Interviewer: What surface of the target does the binder cover?

Designer: A patch of exposed hydrophobic side chains bordered by acidic ones, spread over loops, strands and a helix. The target is a histidine kinase from Saccharophagus degradans, possibly just one domain, and the binder is a nanobody. All structures and binding effects here are computed, not measured.

Interviewer: The target sequence is: MAIKGVIICKNEDSHLAAADIGWGEGIVVELSDSSDVKIGDTLSGLSRGYMVTPCYNETSQSVLTVTVLSGGLPMDAACEIVSNEFERIAS

The starting nanobody, numbered sequentially rather than by an antibody scheme, is: QVQLQESGGGLVQAGGSLRLSCAASRSGLIHYFTNWYRQPPGMQRELVATILYRGSTFYADSVKGRFTISRDRARNTVYLQMNSLKPEDTGVYYCNALIRIRGRTRPRLYWGQGTQVTVSS

Here is the predicted structure of the unmutated complex.
Amino acid sequence: MAIKGVIICKNEDSHLAAADIGWGEGIVVELSDSSDVKIGDTLSGLSRGYMVTPCYNETSQSVLTVTVLSGGLPMDAACEIVSNEFERIAS
Amino acid sequence: QVQLQESGGGLVQAGGSLRLSCAASRSGLIHYFTNWYRQPPGMQRELVATILYRGSTFYADSVKGRFTISRDRARNTVYLQMNSLKPEDTGVYYCNALIRIRGRTRPRLYWGQGTQVTVSS
């Protein structure tokens, strides 16, 4: 069944974001280059499966493609993955 | 050409221990996270444990207190120490990891091929 999630954090350099899918659970996704997803946006059509899937941004009323990269994680773990500052050192 | 290879599975009696390894095939990798999953016979794959880049760890309730995930950065290897094993821990164990190759901008998800764990009563 498709899942809704609210984008809680994102990283412009890695194109990663974490979506809160309820009950303290989050998933990590990669957003497409052309997407204009903002923190607070609600996406529908997500899953806990590792897949490339079309999704709908209900906030902006637009379609995007995401790659789901994680199963369900605690929401703070998902945000730690997205927000990790090692990206600046490794470049 | 990043590859993950699991090892350390086998047959063990209930109450025993095993240590699984998930070895990455090269250096120069930034591991955002590594997960261990298991697939019991006839069941869906389930998350067992997670280790993040900075060392935070998370466990499924069914294994908490018995399993420990850890990492040896020098060997590019993540371990799953499994203690007090039960027959219900039987299954194929897989690792996956979200890895960025140094010099690249985007991480990618990689899976291992799996290692069989069988716990007899």

How do they meet?

Designer: The binder's CDR1 lies against target L16, I81, F86 and E87. CDR2 covers P74, F86 and the helix bearing A77, E80 and I81. CDR3 reaches L69 and forms salt bridges to E30, D33 and E87, while the framework meets Y50. This is our initial template, the best design so far, against which a variant is judged.

Interviewer: Suppose Y53L were introduced into the binder. What would happen?

Designer: Binding would probably weaken greatly. Y53 in CDR2 rests against target F86, and with leucine the binder cannot be placed reliably. Leucine is still hydrophobic, so the ring's broad, flat face may be what matters.

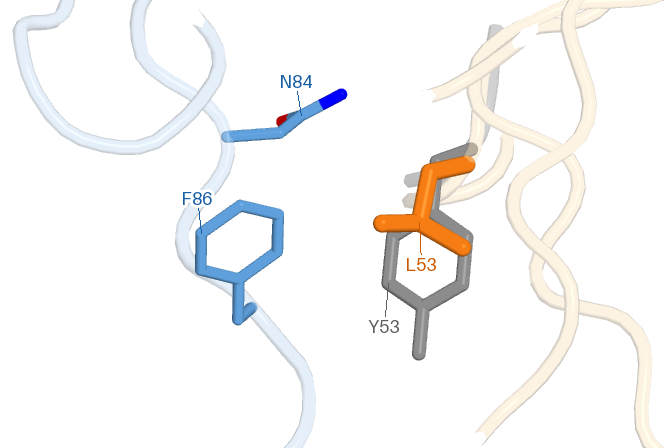
Y53L near target N84 and F86, with the old side chain gray, the new one orange and target residues blue. The close-ups each come from a single predicted structure, whose polar contacts are dashed; the discussion ignores those that don't recur across predictions.

Interviewer: Is binding lost with L98H and R106L?

Designer: Yes, it is predicted to fall sharply. In CDR3, L98 touches target L69, while R106 lies against H15 and pairs with E30 and D33. The variant has no dependable bound position. Making a hydrophobic contact polar could hurt, as could removing the charge.

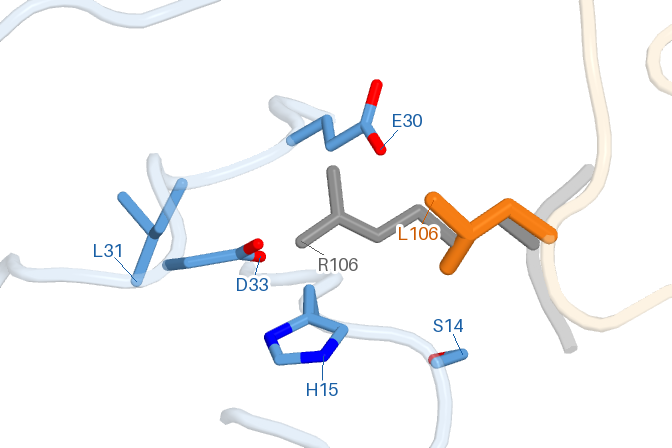
R106L, overlaid on the earlier pose, near target H15, E30 and D33.

Interviewer: Is R108H something I'd regret ordering?

Designer: Probably; predicted binding gets worse. R108 in CDR3 forms a salt bridge with target E30, whereas histidine, shorter and mostly neutral, finds no stable partner. Binder Y32 also stops resting against target E87.

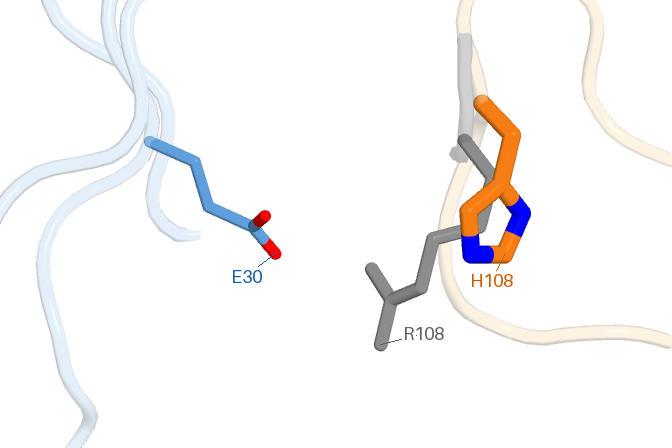
R108H near target E30.

Interviewer: Characterise the outcome of S56R with T105I.

Designer: Improved predicted binding. S56 in CDR2 hydrogen-bonds to target E80, and the long, positive arginine forms salt bridges with both D76 and E80. In CDR3, residue 105 goes from grazing target D13 to grazing D13 and S14. Charge pairing is a plausible cause, though neither change is tested alone. Both enter the template.

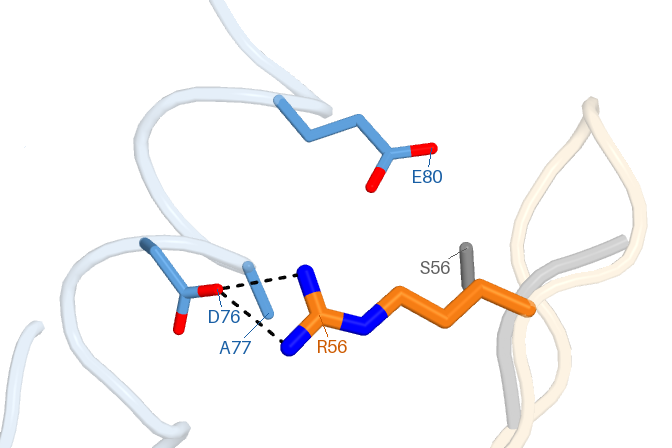
S56R near target D76, A77 and E80.

Interviewer: Suppose we introduce Y32F and L109V?

Designer: Binding would likely improve. Without its hydroxyl, residue 32 in CDR1 gives up target E87 but keeps L16, I81 and F86, hydrophobic neighbours that suit phenylalanine. In CDR3, V109 reaches target L69 as well as the Y50 that leucine was touching. Binder R54 also gains a hydrogen bond to target N84. The credit can't be divided, and both changes are carried forward.

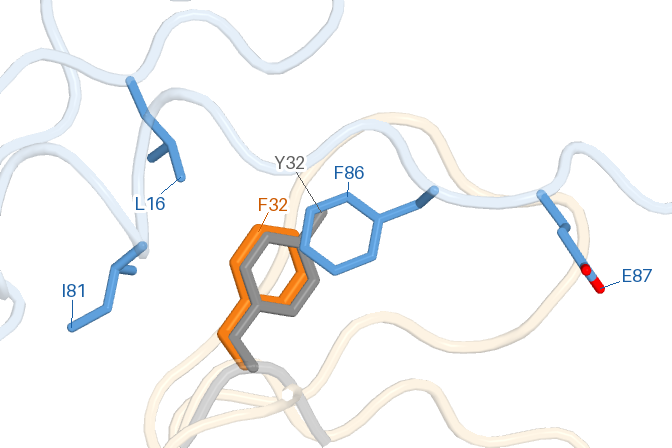
Y32F near target L16, I81, F86 and E87.

Interviewer: Is binding lost with F32M and L52D?

Designer: It declines in the prediction. M32 keeps target I81 and F86 but loses L16. L52 in CDR2 lies along target A77, E80 and I81, whereas aspartate only skims A77, and the binder repositions. A negative charge probably sits poorly on this acidic helix, though methionine may contribute to the loss.

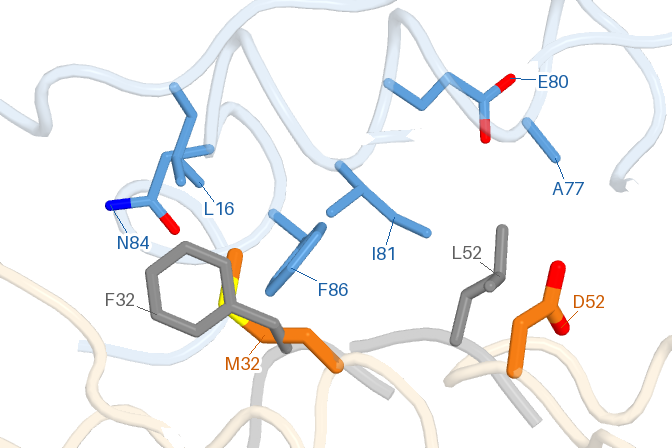
F32M and L52D near target L16, A77, E80, I81 and F86.

Interviewer: Would I regret ordering F58Y with R102E?

Designer: Probably; modelled binding is weaker. Either ring at 58 in CDR2 touches target P74 and A77, and neither residue at 102 in CDR3 has a lasting contact. The contacts don't explain this, although reversing a positive charge near an acidic surface could matter.

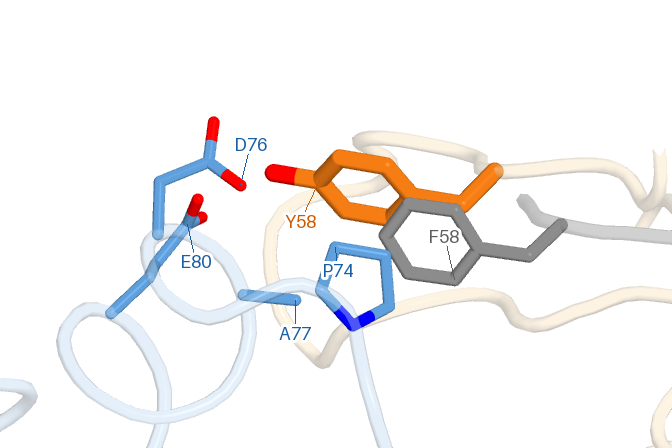
F58Y near target P74, D76, A77 and E80.

Interviewer: How would you characterise R106Y?

Designer: Impaired predicted binding. The arginine's salt bridge with target E30 disappears, and tyrosine settles against D13 and S14 instead. Binder R54 also loses its bond to target N84. A ring apparently cannot make up for the charge pair.

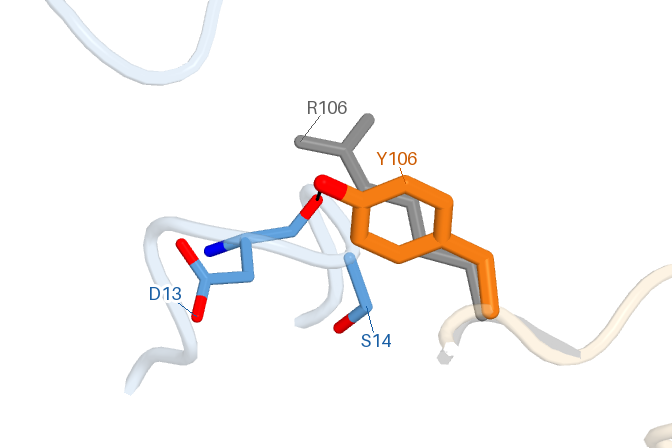
R106Y near target D13 and S14, with the old binder overlaid on the new pose.

Interviewer: What would happen with L52H and F58E?

Designer: Binding would probably be much weaker. H52 keeps target A77 but loses E80 and I81. E58 merely brushes G72 and P74, where phenylalanine covered P74 and A77, and the binder moves. Together, these polar replacements seem to strip CDR2 of its hydrophobic grip.

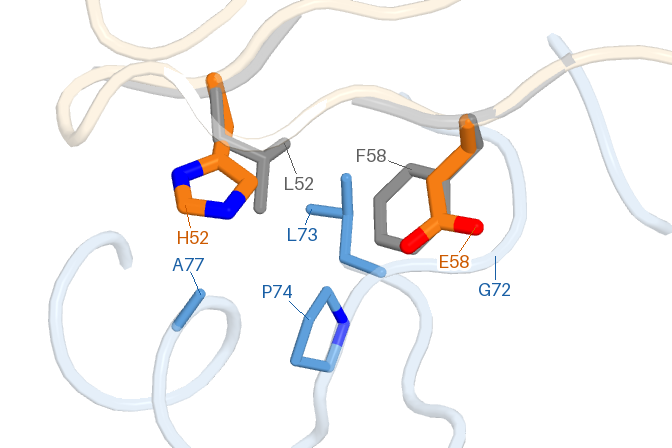
L52H and F58E near target G72, L73, P74 and A77, with the old binder overlaid on the new pose.

Interviewer: Is binding lost with L98I?

Designer: Yes, the predicted drop is large. Isoleucine hardly reaches target L69, and binder F32, Y37 and L52 lose contacts with target I81, Y50 and A77 respectively. Isoleucine is leucine's size but branches nearer the backbone, so shape appears to matter here beyond hydrophobicity.

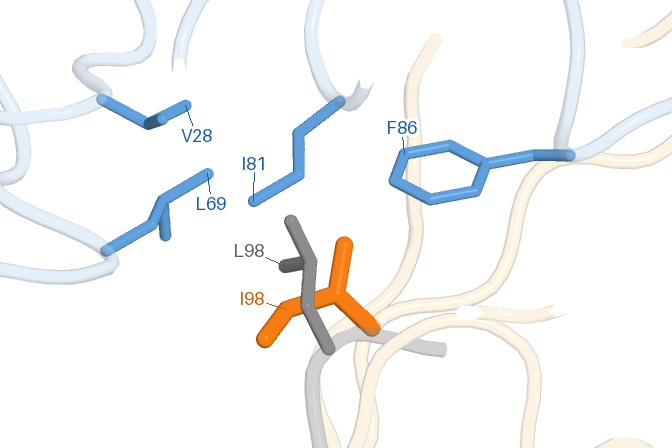
L98I near target V28, L69, I81 and F86.

Interviewer: Are P107W and R108N changes I'd regret ordering?

Designer: Probably; expected binding worsens. P107 in CDR3 touches target L16. Tryptophan spreads over L16, E30, L69 and F86 and adds hydrogen bonds to S14 and E30. But the binder is displaced, and its I30 and F32 lose target F86 and L16 respectively. Position 108 has no lasting contact in this template or the variant. The bulky ring may gain its contacts at CDR1's expense.

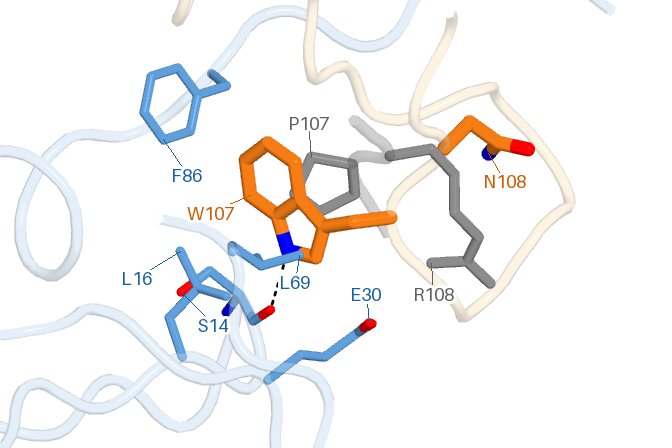
P107W and R108N near target S14, L16, E30, L69 and F86.

Interviewer: Characterise the outcome of N35H with F58H.

Designer: Severely impaired predicted binding. N35 in CDR1 grazes target Y50, while histidine touches and hydrogen-bonds to S70. H58 keeps target P74 but trades A77 for L73. Binder Y37 and N96 lose their hydrogen bonds to target Y50. Either crowding at 35 or polarity at 58 could be responsible.

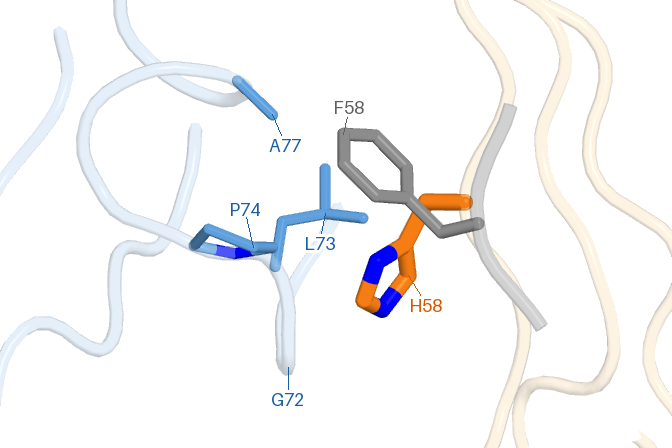
F58H near target G72, L73, P74 and A77.

Interviewer: Suppose F33M were introduced?

Designer: Binding would likely improve greatly. F33 in CDR1 touches target S70 and I81, and methionine keeps both while adding L69. Its flexible chain may fit this hydrophobic spot better than a rigid ring. The binder reseats: its I30 gains target E87, F32 trades L16 for N84, L52 leaves A77, and Y37 gains G49 while losing a hydrogen bond to Y50. M33 joins the template.

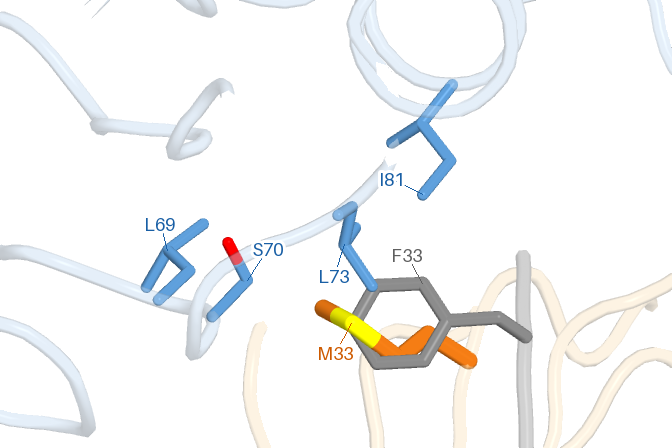
F33M near target L69, S70, L73 and I81.

Interviewer: Is binding lost with Y53S and I105V?

Designer: Yes, a steep decline is predicted. In this template, Y53 lies against target F86 and E87 and hydrogen-bonds to E87, while serine offers only a bond to N84. I105 touches target D13 and bonds to N84 through its backbone, but valine makes only glancing contacts. Losing the ring fits the Y53L result, though valine may share the blame.

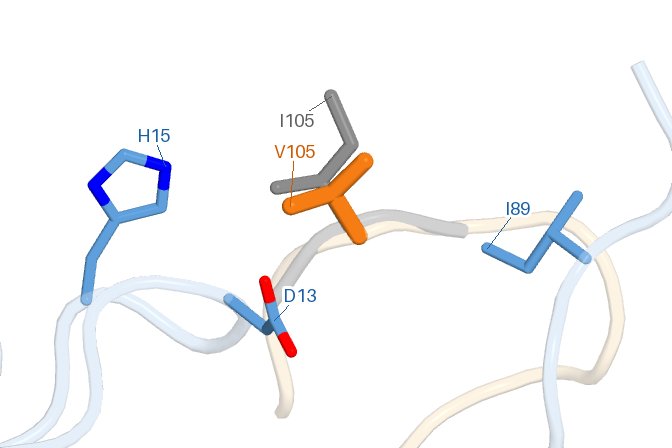
I105V near target D13, H15 and I89, with the old binder overlaid on the new pose.

Interviewer: Would I regret ordering R56K with R106Q?

Designer: Probably; predicted binding is far worse. R56 now rests against target P74, and lysine forms a salt bridge with D76 instead. R106 touches target S14 and H15, hydrogen-bonds to H15 and pairs with E30. Glutamine bonds to the S14 backbone and touches E30, but has no charge. Binder M33 also loses target L69. The new salt bridge apparently doesn't offset these losses.

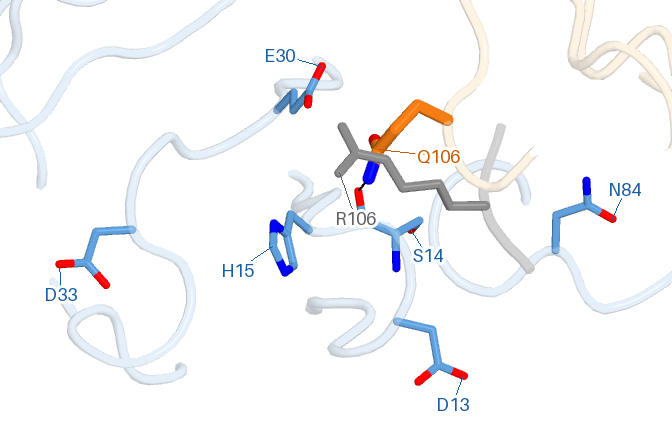
R106Q near target S14, H15, E30 and D33.

Interviewer: How would you characterise L98V with R106Y?

Designer: Heavily impaired predicted binding. The shorter valine only grazes target L69, and tyrosine holds none of arginine's contacts with S14, H15 or E30. Both echo earlier variants at these positions, so both may contribute.

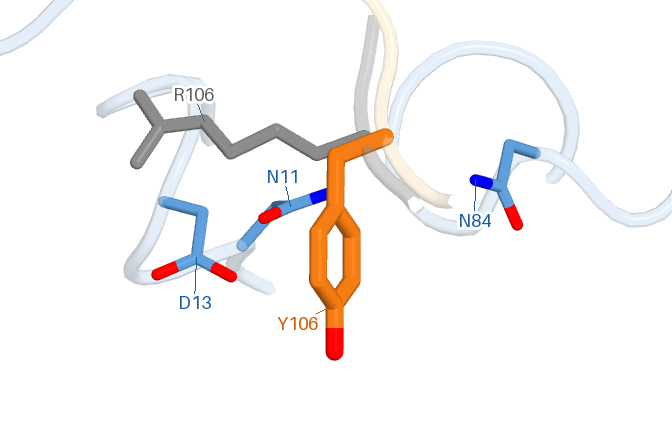
R106Y near target N11, D13 and N84, with the old binder overlaid on the new pose.

Interviewer: Suppose F32L and R100S were introduced?

Designer: Binding would probably weaken a great deal. L32 keeps phenylalanine's contacts with target N84 and F86. R100 in CDR3, despite lying near the target's positive R88, hydrogen-bonds to N84 and to the backbone of N84 and F86. Serine loses all of that, and binder M33 lets go of target I81. Lost reach at 100 is a plausible cause, but it isn't isolated.

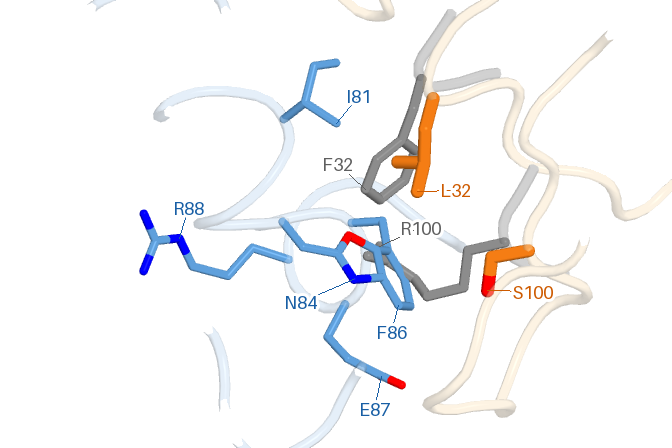
R100S and F32L near target I81, N84, F86, E87 and R88.

Interviewer: Which design comes out best?

Designer: The one carrying Y32F, F33M, S56R, T105I and L109V. Its predicted binding is far better than the start's, with a confidently modelled interface. Its sequence is: QVQLQESGGGLVQAGGSLRLSCAASRSGLIHFMTNWYRQPPGMQRELVATILYRGRTFYADSVKGRFTISRDRARNTVYLQMNSLKPEDTGVYYCNALIRIRGRIRPRVYWGQGTQVTVSS

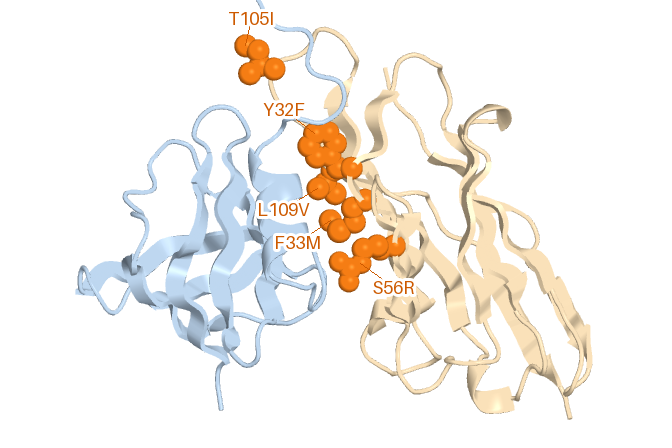
The whole final complex, with the target pale blue, the binder pale orange and side chains that differ from the start as orange spheres.

Interviewer: So what does this target want from a binder?

Designer: The predictions favor a closely fitted hydrophobic centre. Target L69 and I81 suit a flexible methionine at binder 33, and L69 also suits leucine at 98, with valine at 109 alongside. Target F86 suits rings at binder 32 and 53. Binder L52 and F58 cover target L73 and P74, while framework Y37 and W111 meet Y50.

Around that centre, they favor long, positive side chains: binder R106 for target E30, R54 for E80, R102 for E87, and R100 for hydrogen bonds around N84. The clearest evidence, from single changes, supports M33, Y53, L98 and R106, plus R108 in the starting design.

They disfavor branching near the backbone at 98, and losing the ring at 53 or the charge at 106. Less certainly, since those changes come in pairs, they disfavor polar residues at 52 and 58, added negative charge and bulk at 107. A new contact is no guarantee of better predicted binding when the rest of the interface has to give way.